# Designing a helical minibinder against VapC

A tyrosine projects from a helix of the tRNA(fMet)-specific endonuclease VapC from Methanobacteriaceae, offering a binder a broad aromatic surface. Our starting design, a 74-residue minibinder, meets it with its second and third helices. All structures and binding effects discussed here come from computation, and none has been measured.

Target sequence: MIFLDTNFLVSFYIDEEEEHKRANKIMEKIKNKEKIISRVIIAETVNLMNTKLKIDKNKIEKTYNKLIEDYTLIEDHYFYDNALRKTIDWERRLPYFDFVIISVMENLGIEKIASFDKHFDNIAGIARIH

Starting binder: QTEESLRREYKTLSEEELAERFFAATRKENEIKRNAKNSKQTKEEREAVLKALRVIARLLSEKGQKKKREREAQ

Predicted structure:
């Protein structure tokens, strides 16, 4: 089981992204693994594509449909209270969505994340695929 | 099946077994959603799966809080 982070997915779907070729290599390497996302990943991906990257709106819709269809989608609202507790208790100031991801992975025994964000390298029980 | 009877059934499971049950329920819920049927039967099936997800998630949260309290007490 491999959790897919927003920066990995954006790199995979957007040809112009610096890490696009690397994201494709990783996706081929994990093609036979169950790939997992959650609702915050969808929300963050769509928001980033629309506002920061200004991707063609037809491409945003196609990407959204692929996110819904191609991966095991976890309803992550069950873990929001745990994520808030981590936000309050940890000395490191990560985005709340990152604490939601960590809470999902921790509670469900997901040990691997495809991500180009190095801050996952220092989290117990999590191995980053990059 | 009620949430109370599901809770009684699932409360004896390990965290690993609860996680496995959560994934099984998640995959089923994803399948129901993707089939795009809008029938009474489909709504009832989805509500049953959502109930299981709520019960399992609450049990996982309770086990995590118990472990945290036990560590802090030592």
């Amino acid at each position: 089981m491999i959790f897919l982070d927003t920066n990995f997915l954006v790199s995979f779907y957007i040809d112009e992204e610096e890490e696009h070729k690397r994201a494709n290599k990783i996706m081929e390497k994990i093609k036979n693994k169950e790939k997992i996302i959650s609702r915050v990943i969808i929300a963050e991906t769509v928001n980033l594509m629309n506002t920061k990257l200004k991707i063609d709106k037809n491409k945003i819709e196609k990407t959204y449909n692929k996110l819904i269809e191609d991966y095991t989608l976890i309803e992550d609202h069950y873990f929001y209270d745990n994520a808030l507790r981590k936000t309050i208790d940890w000395e490191r100031r990560l985005p709340y969505f990152d604490f939601v991801i960590i809470s999902v992975m921790e509670n469900l025994g997901i040990e691997k994340i495809a991500s180009f964000d190095k801050h996952f390298d220092n989290i117990a029980g999590i191995a980053r695929i990059h | 099946q009620t949430e109370e009877s599901l809770r009684r059934e699932y409360k004896t499971l390990s965290e690993e077994e609860l996680a496995e049950r959560f994934f099984a329920a998640t995959r089923k819920e994803n399948e129901i959603k993707r089939n795009a049927k809008n029938s009474k039967q489909t709504k009832e099936e989805r509500e049953a799966v959502l109930k299981a997800l709520r019960v399992i998630a609450r049990l996982l949260s309770e086990k995590g809080q118990k472990k945290k309290r036990e560590r802090e007490a030592q």

That tyrosine is the target's Tyr78, and the binder's Phe22, Leu53, Arg54 and Ala57 gather around it. Each design is compared with the parent sequence, meaning the best one so far, and mutations carry forward only when the design improves on it.

## 1. E15Q

Predicted binding to the target, given E15Q, rises. Glu15, on binder helix 2, has no steady partner, whereas Gln15 forms a hydrogen bond with the backbone of the target's Glu106. An amide can donate such a bond and avoids placing negative charge beside an acidic residue, and either effect could explain the gain. This becomes the parent sequence.

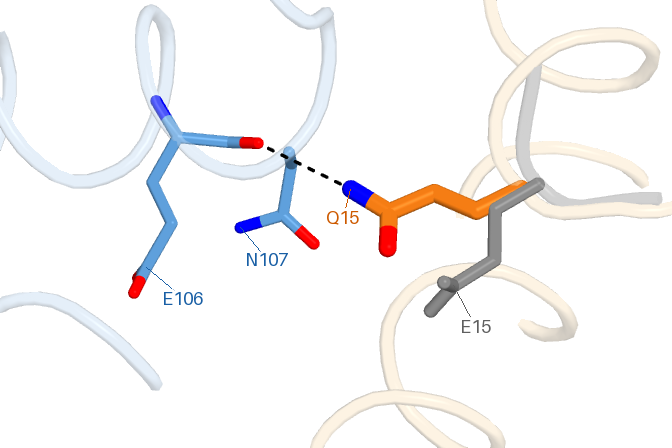
E15Q beside the target's Glu106 and Asn107, with the old side chain in gray, the new one in orange and target residues in blue. The close-ups each come from a single predicted structure, whose polar contacts are dashed; only those that persist from model to model count as bonds in the text.

## 2. R54E

The R54E variant shows no computed gain or loss and is not kept. On binder helix 3, both arginine and glutamate lie against the target's Tyr78. Since reversing the charge makes little difference, the contact probably relies on the hydrocarbon stem that both side chains have.

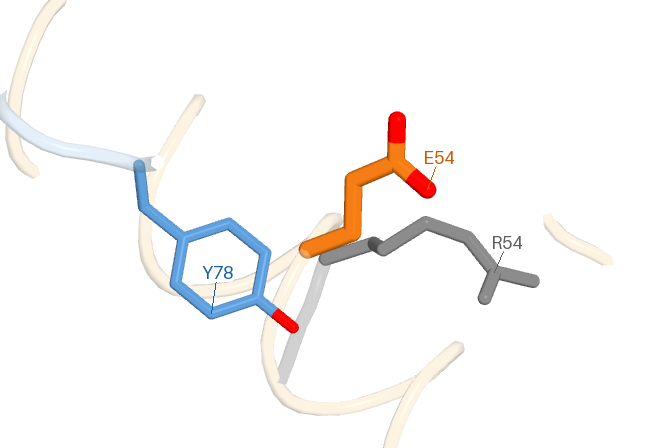
R54E next to the target's Tyr78.

## 3. A19F + F22W + F23V + A57M

Once A19F + F22W + F23V + A57M is in the sequence, expected affinity is far lower. In the parent sequence, Ala19, Phe22 and Phe23 share the target's Leu108. Phe22 also joins Ala57 at the target's Tyr78, while Phe23 reaches its Met1, Ile36, Ile74 and Ile110.

The variant cannot be placed reliably, so its contacts are unknown. Enlarging three side chains and shrinking another plausibly spoils the fit, even though all remain hydrophobic.

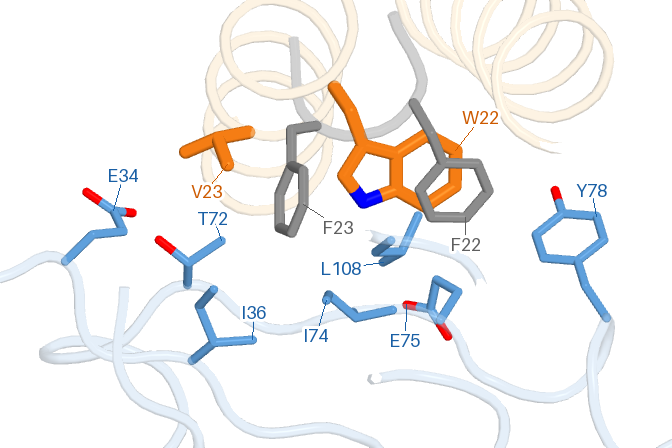
F22W and F23V among target residues including Ile36, Ile74, Tyr78 and Leu108.

## 4. R34K + A57L

With R34K + A57L, modelled binding drops sharply. The binder's Arg34, on helix 2, normally hydrogen-bonds to the target backbone at Ile68, Glu69 and Tyr71, and Ala57 sits against the target's Tyr78. No dependable bound structure emerges for the variant. Lysine keeps the charge but lacks arginine's broad array of donors, while leucine may crowd the tyrosine, and we cannot separate these explanations.

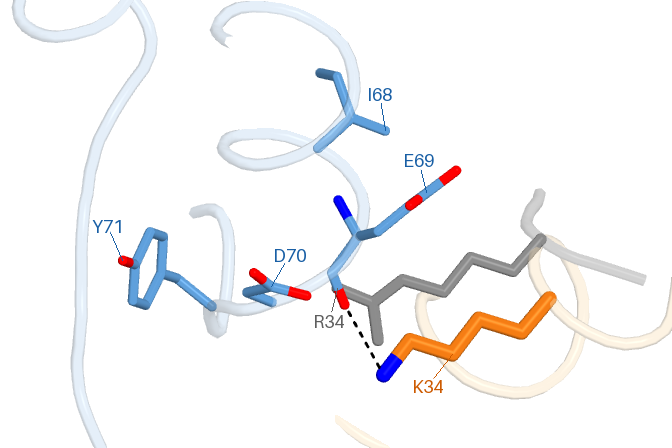
R34K beside the target stretch from Ile68 to Tyr71.

## 5. E44A + R54E

The E44A + R54E variant is predicted to bind about as well as the parent sequence, which stays. Position 44 on binder helix 3 makes no lasting contact as either residue, and Glu54 again takes over arginine's contact with the target's Tyr78. Neither charge change seems to matter much.

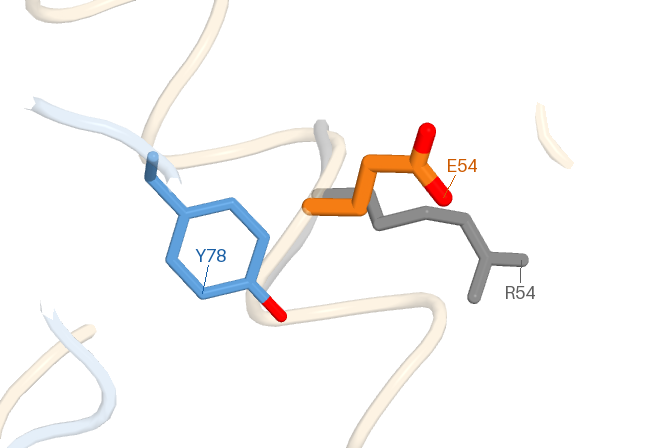
R54E with the target's Tyr78 alongside.

## 6. T26E

Once T26E is introduced, computed affinity is much lower. Thr26, on binder helix 2, rests on the target's Ile74. Glu26 keeps that contact, reaches the target's Glu75 and hydrogen-bonds to its backbone, so the contacts alone would suggest a gain. The likely cost is stripping water from a carboxylate and placing it between a hydrophobic residue and another acid.

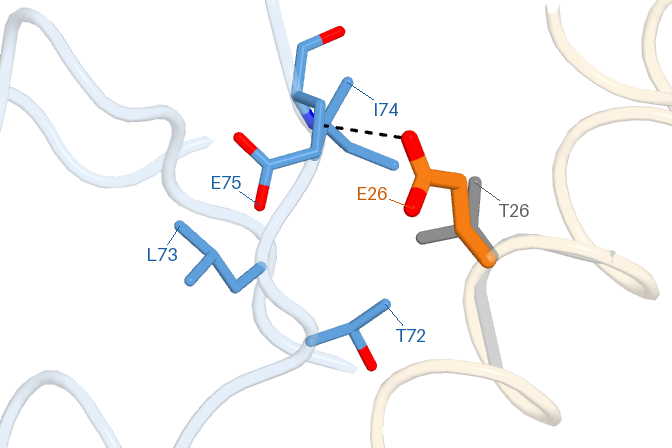
T26E facing the target's Thr72, Leu73, Ile74 and Glu75.

## 7. R27K + R34N

Given R27K + R34N, predicted binding drops. On binder helix 2, Lys27 preserves the salt bridge that Arg27 makes with the target's Glu34. The shorter Asn34, however, loses the binder's hold on the target backbone around Glu69. That loss is the likelier cause, and a new contact between binder Phe22 and target Ile74 apparently does not compensate.

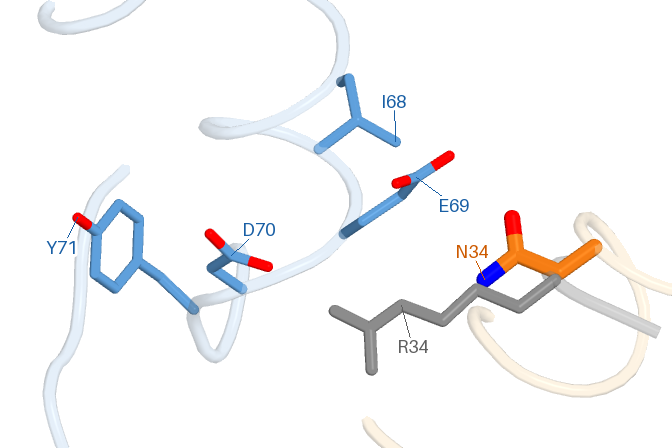
R34N near the target's Ile68, Glu69, Asp70 and Tyr71.

## 8. A19I + F23L + R34H + L53W

The A19I + F23L + R34H + L53W variant is discarded, with far weaker predicted binding. Ile19 still meets the target's Leu108, but Leu23 retains only Met1 of phenylalanine's target partners. His34 bonds to the target backbone at Ile68 and Glu69 but misses Tyr71, and Trp53 extends from the target's Tyr78 to its Glu75.

Elsewhere, binder Ala57 gains the target's Phe79 and binder Gln15 loses its hydrogen bond. Such scattered changes suggest that the binder has shifted, and no single mutation can be blamed.

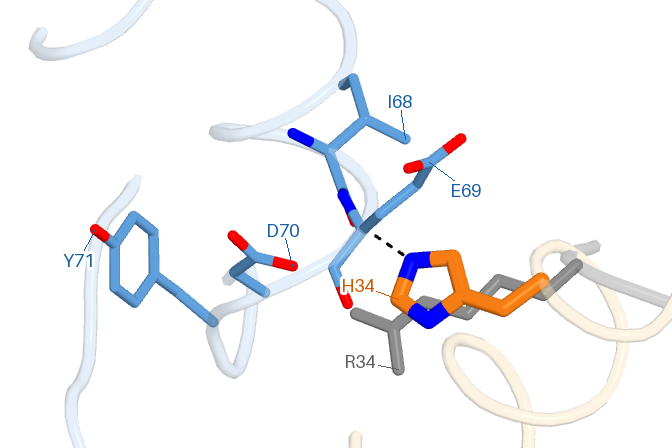
R34H opposite target residues Ile68 through Tyr71.

## 9. R34H + K68E

With R34H + K68E in the sequence, affinity is expected to be lower. His34 touches the target's Ile68 and Glu69 but keeps arginine's backbone bonding only at Ile68. On binder helix 3, replacing Lys68 with glutamate removes a salt bridge to the target's Asp89 and leaves no steady contact. Either loss could contribute.

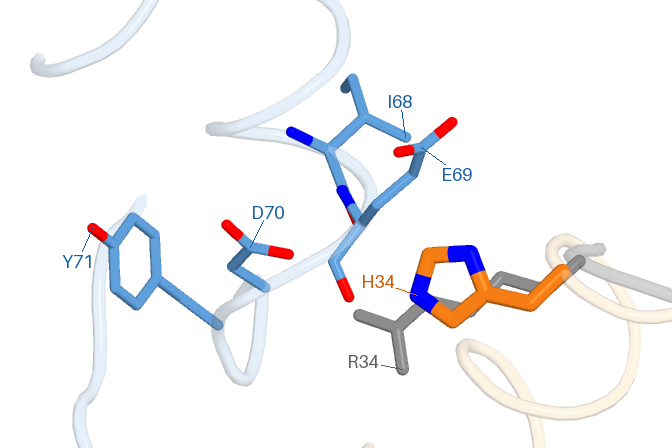
R34H with the target's Ile68, Glu69, Asp70 and Tyr71.

## 10. A19S + F23G + N30T + L53R

Computed binding, given A19S + F23G + N30T + L53R, falls steeply. In the parent sequence, Ala19, Phe23 and Leu53 supply nonpolar packing, and Asn30 hydrogen-bonds to the backbone of the target's Leu73. The variant's position on the target is uncertain, but several costs are plausible. Glycine removes a side chain and tends to weaken helices, serine and arginine add polarity, and threonine has less reach than asparagine.

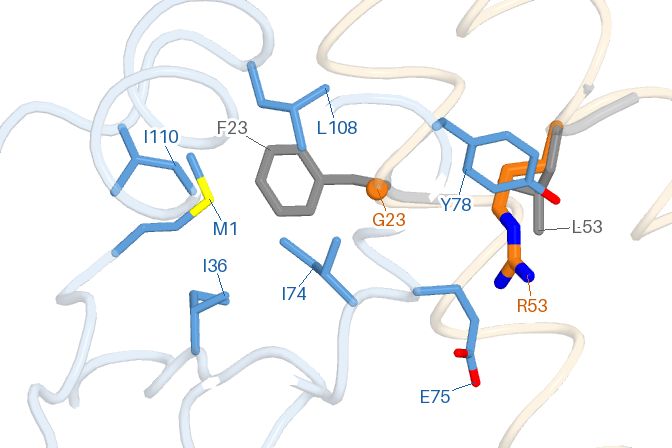
F23G and L53R, overlaid on the parent sequence's pose, near target residues including Met1, Ile74, Tyr78 and Leu108.

## 11. F23L + Q65E

The F23L + Q65E variant is a keeper, predicted to bind the target better. Leu23 touches only the target's Met1, giving up phenylalanine's wider hydrophobic contacts, and position 65 on binder helix 3 has no steady partner before or after. The contacts do not explain this gain, and neither mutation is tested alone. Both enter the parent sequence.

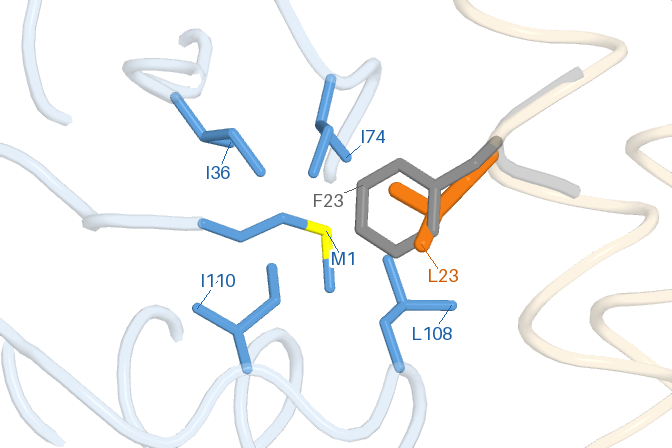
F23L with the target's Met1, Ile36, Ile74, Leu108 and Ile110.

## 12. R27F + R54L

Once R27F + R54L is in place, modelled affinity is far lower. Phe27 lies against the target's Glu34 and Thr72 but cannot replace arginine's salt bridge, and the binder's Arg34 also loses part of its hold on the target's Ile68 and Glu69. Leu54 keeps the contact with target Tyr78. Position 27 is therefore the stronger suspect, though it is not isolated here.

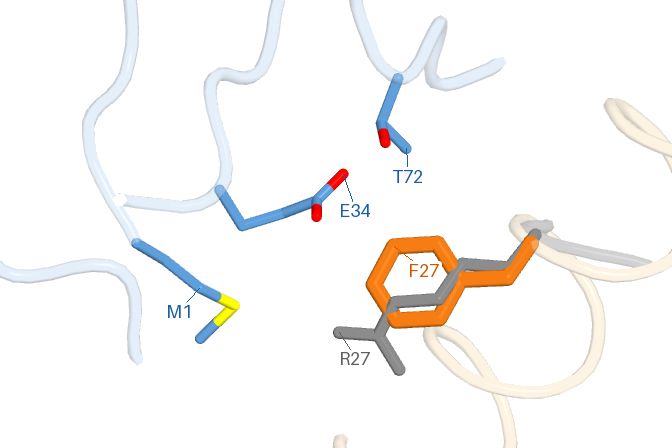
R27F beside the target's Met1, Glu34 and Thr72.

## 13. Q15L + F22I

Given Q15L + F22I, expected binding drops a long way. Gln15 normally bonds to the backbone of the target's Glu106, while Phe22 spans its Tyr78, Phe79 and Leu108. The variant yields no trustworthy complex, so we can only reason from chemistry: a leucine side chain cannot hydrogen-bond, and the shorter, branched isoleucine may fill a ring's space poorly.

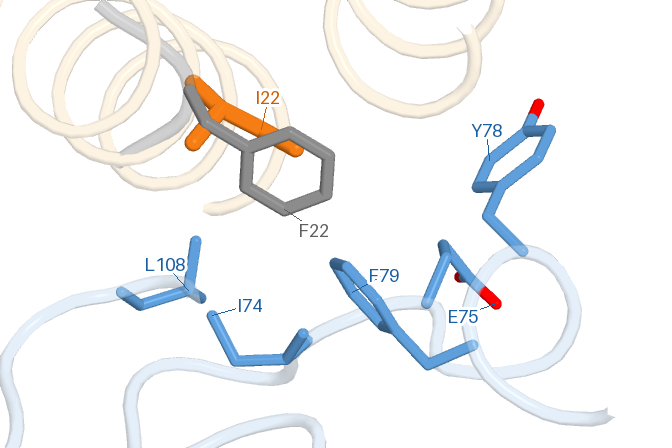
F22I among target residues including Tyr78, Phe79 and Leu108.

## 14. K68Y

The K68Y variant brings no predicted gain and no loss, so the binder keeps Lys68. The lysine pairs with the target's Asp89 but also lies near its positively charged Arg85, whereas tyrosine merely grazes Asp89. Giving up an attraction and a repulsion together may roughly balance out.

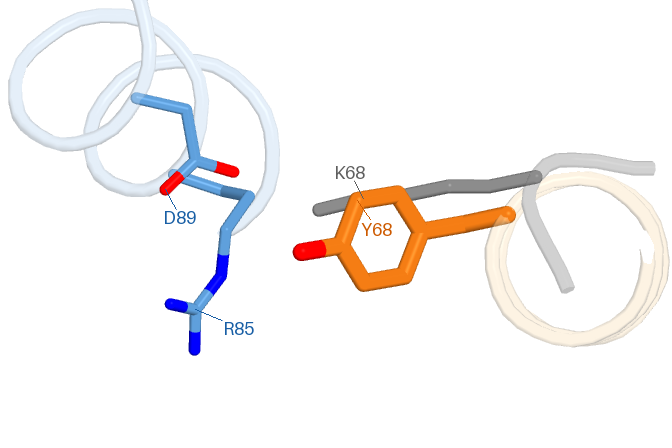
K68Y near the target's Arg85 and Asp89.

## 15. K33R + L50H + R54E + S61I

Once K33R + L50H + R54E + S61I is in the sequence, predicted affinity is higher. On binder helix 3, Ser61 only brushes the target's Asn107, but Ile61 settles against its Phe79 and Asn82. His50, like the leucine before it, makes only glancing contact, and Glu54 stays on the target's Tyr78. On helix 2, Arg33 remains near the target's Arg39 and loses lysine's salt bridge to its Glu75.

Binder Arg34 also gains a salt bridge with target Glu69, and binder Ala57 now reaches target Phe79. Added nonpolar packing around Phe79 is an attractive explanation, but the credit belongs to the group. All four mutations join the parent sequence.

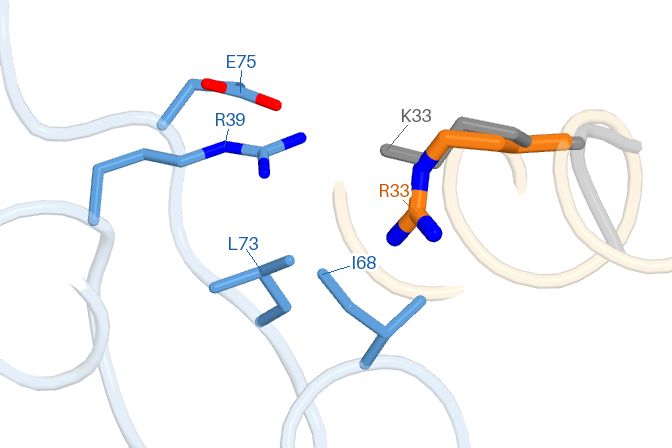
K33R with the target's Arg39, Ile68, Leu73 and Glu75.

## 16. L6I + T12D

Modelled binding, given L6I + T12D, stays level. Binder position 6 lies in helix 1 and position 12 in a loop, and neither steadily engages the target before or after mutation. That fits the neutral result, and the parent sequence stands.

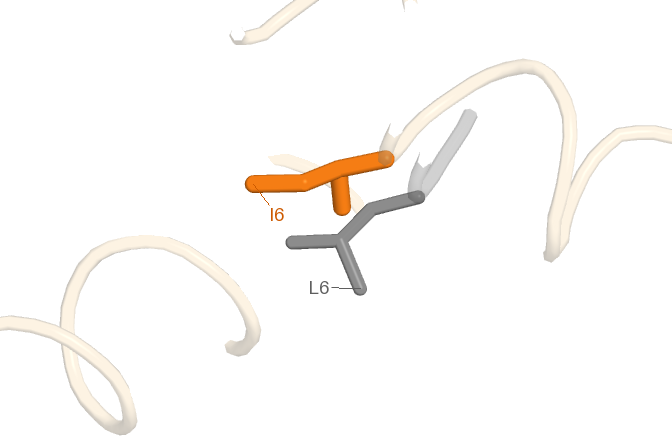
L6I, with no target residue near enough to be drawn.

## 17. V49I + L60I

The V49I + L60I variant is computed to bind about equally well and is not adopted. On binder helix 3, position 49 still has no steady partner, and Ile60 meets the target's Asn107 as leucine does. The hydrogen bond from binder Gln15 disappears without evident cost, hinting that glutamine's earlier benefit owes something to the removal of a negative charge.

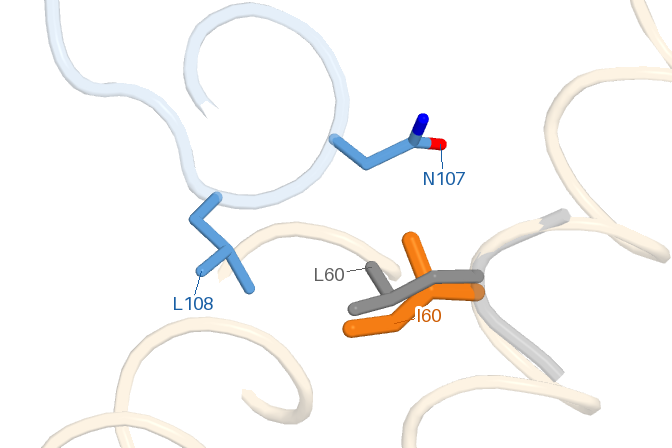
L60I beside the target's Asn107 and Leu108.

## 18. F22W

With F22W in the sequence, expected affinity is lower, and the binder keeps Phe22. Trp22 retains the contacts with the target's Tyr78, Phe79 and Leu108 and adds its Ile74. Touching more residues need not mean fitting better: the larger ring may strain a space that phenylalanine already fills.

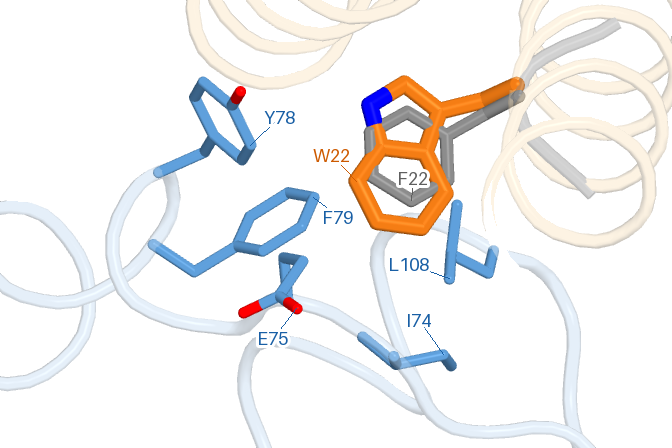
F22W amid the target's Ile74, Glu75, Tyr78, Phe79 and Leu108.

## What VapC wants from a binder

Design 15 is the best overall, with a confidently modelled interface and far better predicted binding than the start. It carries E15Q + F23L + K33R + L50H + R54E + S61I + Q65E.

Final binder: QTEESLRREYKTLSQEELAERFLAATRKENEIRRNAKNSKQTKEEREAVHKALEVIARLLIEKGEKKKREREAQ

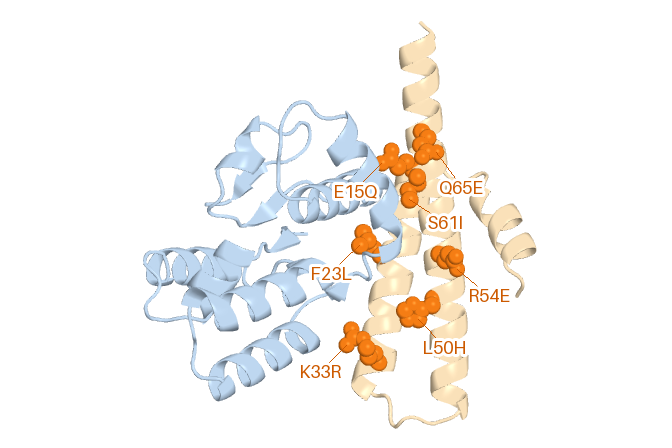
The whole final complex, with the target in pale blue, the binder in pale orange and side chains that differ from the start as orange spheres.

The predictions favor a closely fitted nonpolar core over the target's Tyr78, Phe79 and Leu108. On the binder, that means phenylalanine at 22, supported by Ala19, Leu53, Ala57 and Ile61, with leucine sufficient at 23. Every design that enlarges Ala19 or Ala57 fares much worse, although always alongside other mutations.

Around this core, they favor specific polar side chains: neutral Gln15 near the target's Glu106, a positive residue at 27 facing its Glu34, and Asn30 and Arg34 bonding to its backbone. The evidence for positions 27, 30 and 34 comes only from combined mutations. Binder position 54 tolerates glutamate, and 68 tolerates tyrosine.

The clearest changes to avoid are glutamate in place of Thr26 and tryptophan in place of Phe22. Each adds contacts yet weakens predicted binding, which suggests that this surface is particular about both charge and side-chain size.